Scientist: The target is 2,5-dichloro-2,5-cyclohexadiene-1,4-diol dehydrogenase, with this sequence: MNRFTGKTVLVTGAGSGLGRAIALAFAAEGATVVGAGRTAASLDETVGLIEAAGGTAAAVTADVTDSGQVHGLVRESVARFGGLDIAVNNAGILRGTVPVGEVSEEDWDAVLRTNVTGVWLAMKHEIAHMRENGGGAIVNISSNLGAHLRIRNAAAYITSKAAVSALTRAAALDHIHQGIRINAVSPGASAAPMSLRPGETEADRAERVKSENPLGRVAKAEEVAAAVLYLASSEAGAVVGTDLVIDSGASA

The starting design is a 66-residue minibinder: MNPHLYLAQFAAQDIEPGEDDPPVEIHSDEPLTDEQREALRDFLDSLDPDNSPEIIVIGSDGDVVR

Modelled complex:
């Protein structure tokens, strides 16, 4: 399919992991991809993969916690490719994996700054462009660990991702009249070892994984990317302010 | 659910570390069981170091999986 021919798509956190998978998926469907992140070498690798597959991409380093750098990121996307149609806000961090009463103020502040303020700053500048240029679509990468699921020793992360889910709904209401659709994807874990335990058969492993994930496996990065692409596409025209959970049933 | 593995999976999928970033630390309230340590080692060994942050899991007794 080529759902995104002629579209310019910004992906933050594009240098690895889920952000890379999302960037590759957009480029495979005809998008021009601007990959943003803190590490130039990682971004260049993502761009190289896209170009090797015949796609178009550029790397732009930016720290999402710096408003001026985020503004510059949007300006660079417009300057190089003539616009910005779709943005995927994926950058995030994990810190403070202790009981909530033991989280350092430094870790608390860092997590909220990157995962919440960073998403807000990205949207602020993306929306400023889109509302003057025919609208657009924004997809925020939240997590099932947030509004959907809690585990011990993840309070700062859970709080931050629940905030992203709420911020998405609020922003969607505020900007739909300007033709900007804003939604979230809340993935579960998508990178898991597939090794057998000592004495374990493949059938034994399959049964063990089912108890941890009702689907019997974690989602692939490509499956999460597919949801992002759907929400960004014209096929999702009536989807406004949703938080789409993709976690193999872990939070059902 | 193995919460230490779950958090390690999120760190690997979601975080783009800078060259000078400290490791992502995941702390356990209890000593890690042999089963937990083996699952964590299997997972961490499977990561591409060029595409993942450094992740360490620390048991309550100071045992470290990296």

Where does it sit?

Colleague: On a site made largely of loops. The binder's first helix lies among target L94, L145, Y157 and A189, its first strand runs beside target T97, and its second helix meets the target loop around P193. All structures and outcomes here are model predictions, untested by experiment.

Scientist: What happens with F10Q and D21G?

Colleague: The pair is predicted to be harmless, but brings no gain, so the start stays. In the first helix, glutamine trades phenylalanine's packing against target L145 and P187 to A189 for packing and a hydrogen bond with Y157. In the following binder loop, glycine gives up a salt bridge to target R38.

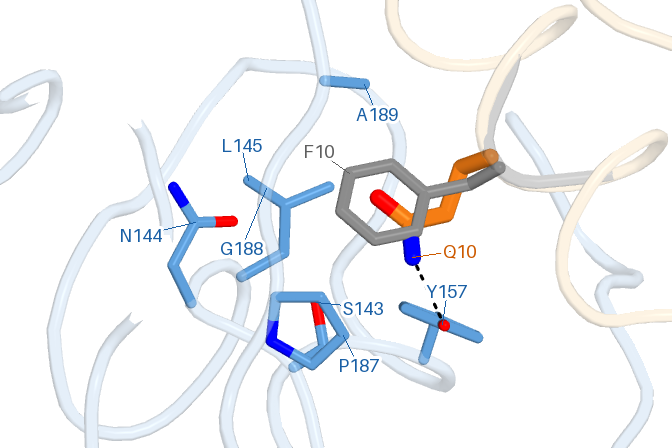
F10Q near target L145, Y157 and A189, with the old side chain gray, the new one orange and target residues blue. Throughout, dashed lines are the polar contacts of just the one model drawn; only those that persist from model to model count as bonds in the text.

Scientist: And V24M with F43M?

Colleague: That candidate is inferior to the start by the score. Binder V24 only grazed target L94, while F43 rested on target A191, A192 and P193. Losing the flat ring may matter, but the candidate cannot be placed reliably, and neither change is isolated.

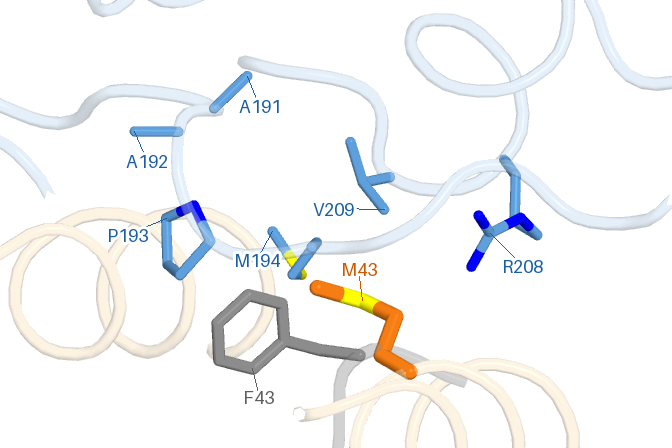
F43M beside target A191, A192 and P193.

Scientist: What about D21W alone?

Colleague: Predicted affinity decreases, and the binding arrangement becomes uncertain. Tryptophan cannot form the salt bridge to target R38, but the glycine candidate managed without it, so bulk is the likelier problem.

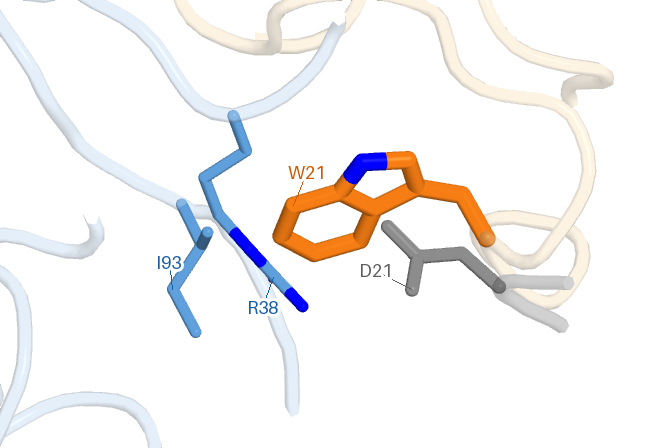
D21W beside target R38 and I93.

Scientist: How does L7P with D21L fare?

Colleague: It is predicted to be very harmful, with no dependable placement. Binder L7 nestled among target L94, T97, I151 and A154. Proline could spoil that packing and distort the helix, though the candidate also replaces the charge facing target R38 with a greasy side chain.

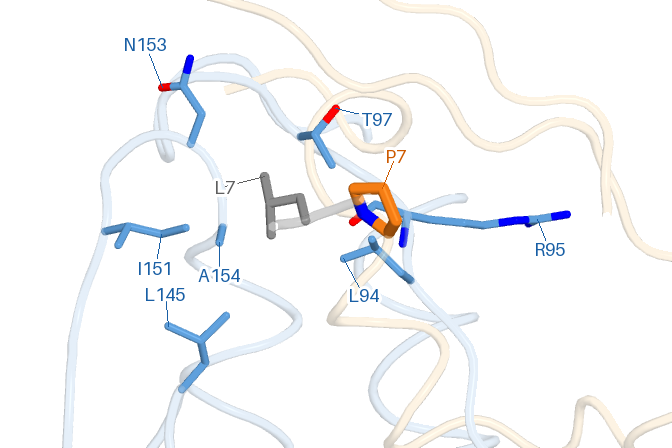
L7P laid onto the earlier design's pose, near target L94, T97, I151 and A154.

Scientist: What of Y6F with D14R?

Colleague: It is inferior by the score, so the start still stands. Binder Y6 hydrogen-bonded to target N144, and binder D14 to target Y157. One change removes a hydroxyl and the other reverses a charge, but the model is too uncertain to show new contacts.

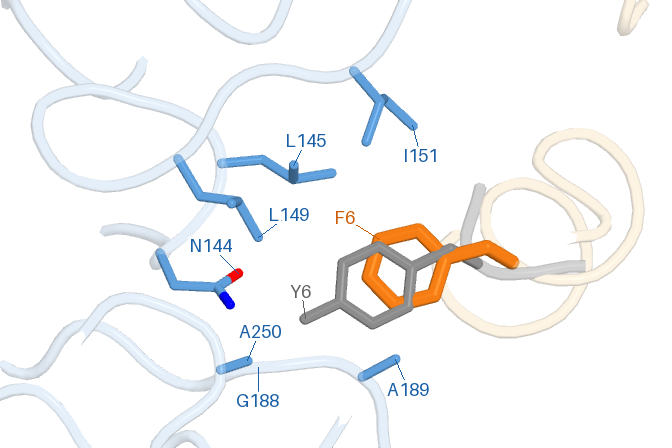
Y6F among target N144, L145 and A189.

Scientist: And I15V with A39D?

Colleague: Predicted affinity increases, making this the best design so far. The smaller valine keeps the loop's contact with target I93 but loses L94. In the second helix, alanine had no lasting partner, whereas aspartate touches target M194 and forms salt bridges with R197 and R208. That charge pairing plausibly helps, although the changes arrive together.

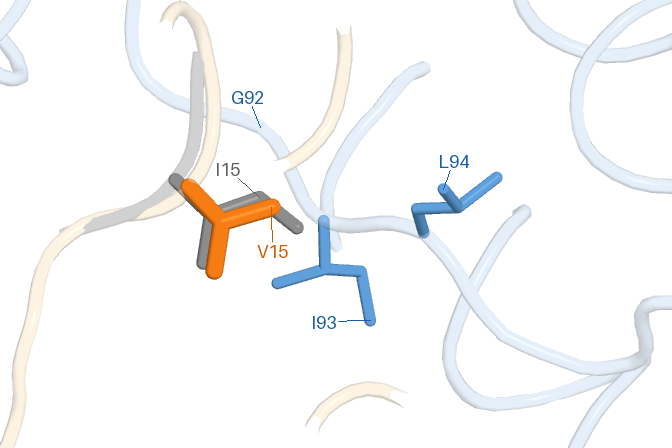
I15V beside target G92, I93 and L94.

Scientist: On that design, what do Q9Y and D21W do?

Colleague: Predicted affinity decreases sharply, and both are dropped. Tyrosine keeps glutamine's contact with target A189 and adds A192, while tryptophan replaces the salt bridge with packing against target R38 and I93. D21W was already unfavorable alone, so tyrosine's share is unclear.

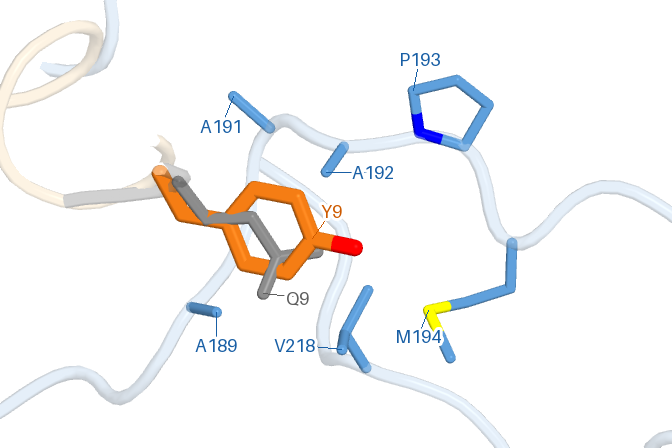
Q9Y near target A189, A191 and A192.

Scientist: What about F10M with H27N?

Colleague: They are predicted to be helpful, and both carry forward. Flexible methionine keeps the ring's contacts with target L145 and G188, without P187 and A189. On the strand, asparagine retains histidine's backbone hydrogen bonds and adds a side-chain bond to target T97. That may secure the strand, but either change could be responsible.

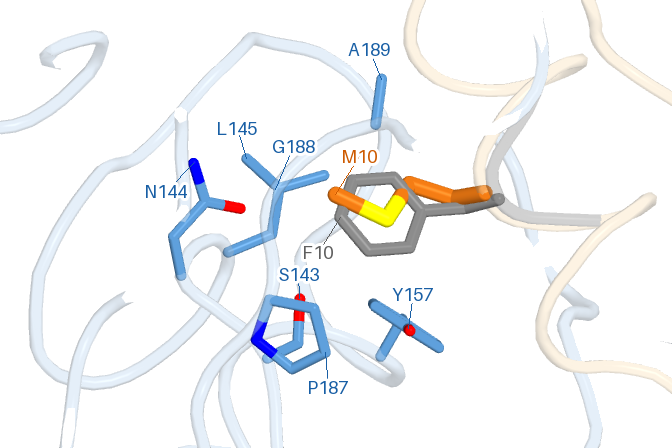
F10M among target L145, P187, G188 and A189.

Scientist: And D14I with D39A?

Colleague: This candidate is inferior by the score to the best design so far. Isoleucine lies against target G92 and Y157 but lacks aspartate's hydrogen bond to Y157, and alanine loses the salt bridge to target R197. Either polar loss could explain it.

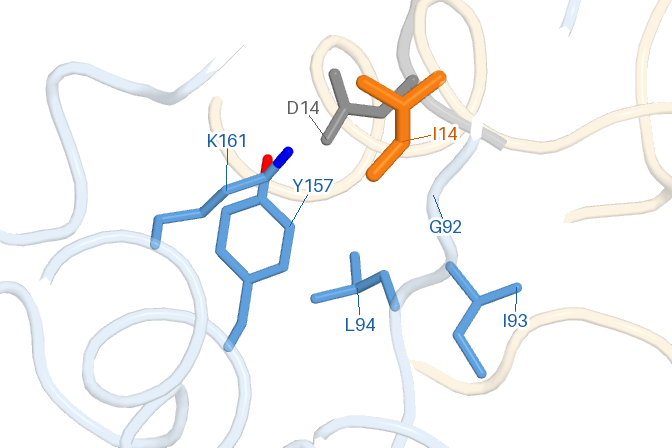
D14I near target G92, Y157 and K161.

Scientist: How do A11M and E35W fare?

Colleague: They are predicted to be very harmful. Where alanine just brushed target L94, methionine presses against L94 and Y157, possibly crowding the first helix. Tryptophan still touches target R197 but cannot replace glutamate's salt bridge.

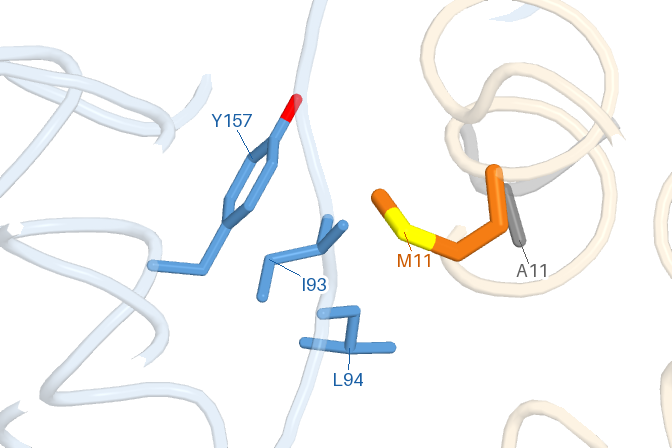
A11M beside target I93, L94 and Y157.

Scientist: What does Q13I do?

Colleague: Predicted affinity decreases. Glutamine hydrogen-bonded to the backbone of target G188 and S190, and to the S190 side chain. Isoleucine keeps the backbone bond to target L18 and touches S190 and A191, but its side chain cannot hydrogen-bond. This target loop appears to prefer a polar partner.

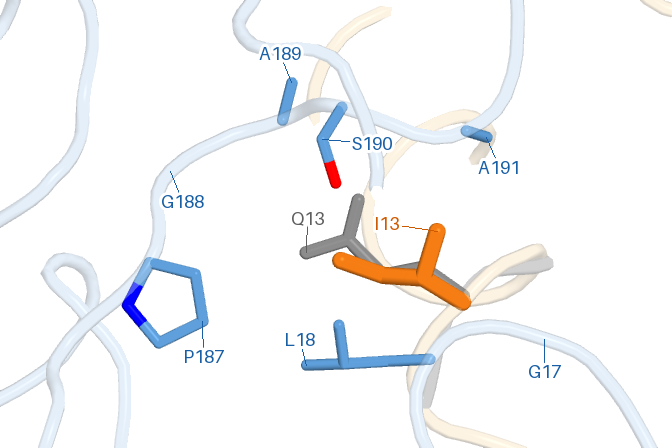
Q13I among target L18, G188, S190 and A191.

Scientist: And D42E?

Colleague: It is predicted to be harmless, but is not kept. Aspartate hardly reached the target, whereas the longer glutamate touches target P193 and forms a salt bridge with R197. Binder E35 loses its own bridge to that arginine, so one acid may simply replace another.

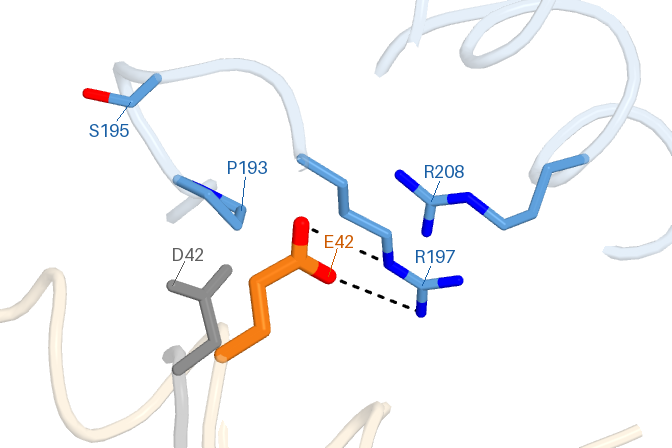
D42E near target P193, S195 and R197.

Scientist: What about M10F with D39A?

Colleague: The pair is inferior by the score. Phenylalanine adds target Y157 and A189 to methionine's contacts, while alanine gives up the bridge to target R197. Both candidates that remove binder D39 fall behind, which suggests its charge matters without proving it.

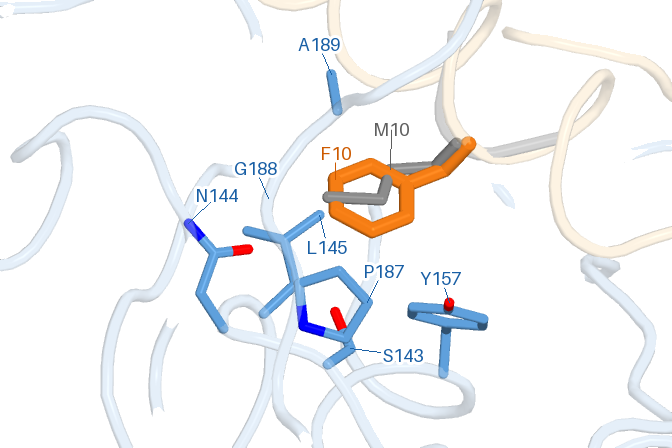
M10F among target L145, Y157, G188 and A189.

Scientist: How about Y6F with V24A?

Colleague: Predicted affinity decreases greatly. Phenylalanine lies against target L145, L149, I151 and A189, but loses tyrosine's hydrogen bonds to N144 and the A189 backbone. Alanine no longer reaches target L94 as valine did. Both Y6F candidates fare poorly, hinting that the hydroxyl matters, though each carries another change.

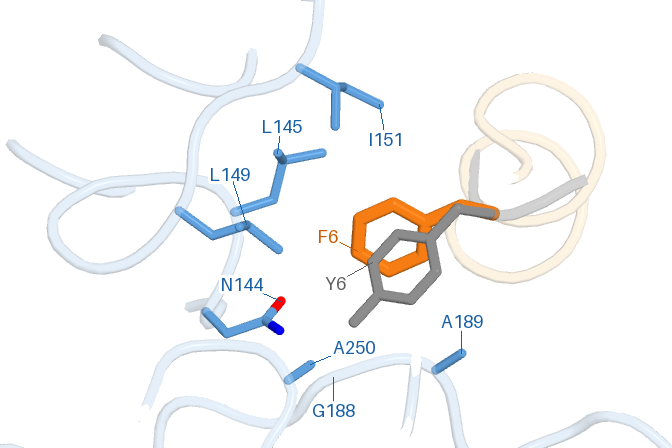
Y6F near target N144, L145, L149, I151 and A189.

Scientist: What does D14E do?

Colleague: It is superior by the score and becomes the best design so far. Glutamate keeps aspartate's hydrogen bond to target Y157, lies against G92 and Y157, and gains a salt bridge with target K161. The extra methylene probably brings the charge within reach of that lysine. This also fits the setbacks with arginine and isoleucine here.

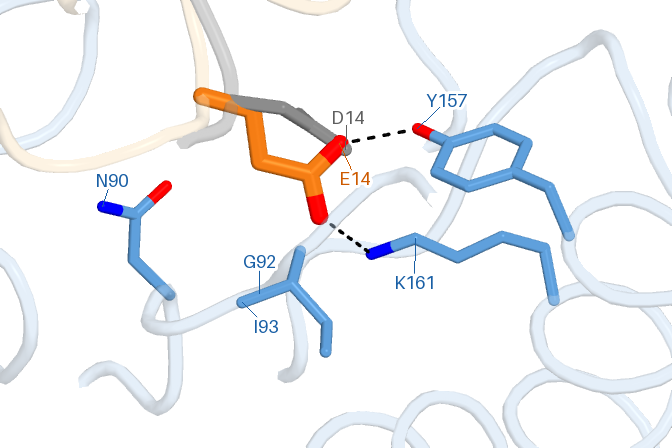
D14E beside target G92, Y157 and K161.

Scientist: And M10I?

Colleague: Predicted affinity is about unchanged, so methionine stays. The branched isoleucine touches target Y157 instead of L145 and G188, apparently an even trade.

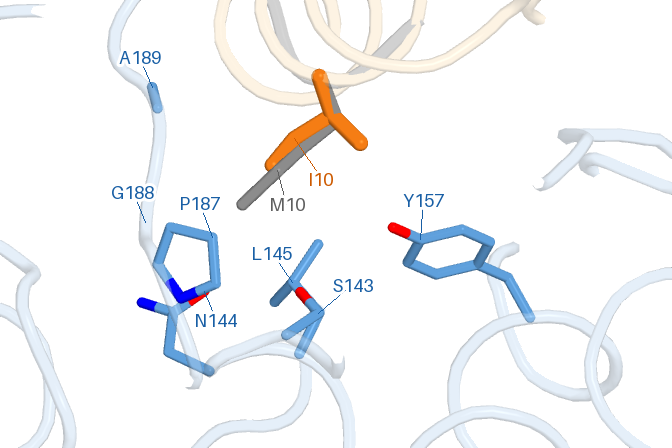
M10I near target L145, Y157 and G188.

Scientist: Which design is best overall?

Colleague: The one carrying F10M, D14E, I15V, H27N and A39D. It is far superior to the start by the score, and its interface is modelled with confidence: MNPHLYLAQMAAQEVEPGEDDPPVEINSDEPLTDEQREDLRDFLDSLDPDNSPEIIVIGSDGDVVR

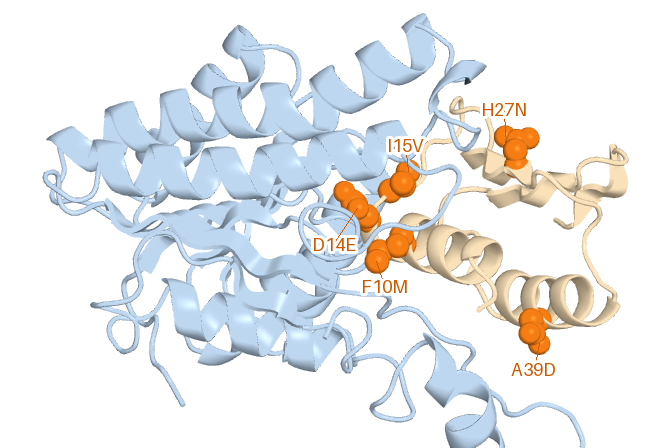
The whole final complex, with the target pale blue, the binder pale orange and side chains that differ from the start as orange spheres.

Scientist: So what does this target want from a binder?

Colleague: The predictions favor a first helix that combines nonpolar packing with well-placed polar groups. Single changes give the clearest evidence: glutamine at binder position 13 for target G188 and S190, and glutamate at 14 for target Y157 and K161. Paired changes suggest keeping binder Y6 for its hydroxyl, L7, V24 and F43 for packing, and D39 for its charge opposite target R197. The favored design also has binder N27 bonding to target T97 and V15 touching target I93. Binder position 10 is more forgiving, taking methionine or isoleucine about equally.

The predictions disfavor tryptophan at binder position 21 and isoleucine at 13. Less certainly, they argue against proline within the first helix, a positive or nonpolar residue at 14, and added bulk at 9, 11 or 35. Above all, they discourage giving up a hydrogen bond or salt bridge merely to add nonpolar contact.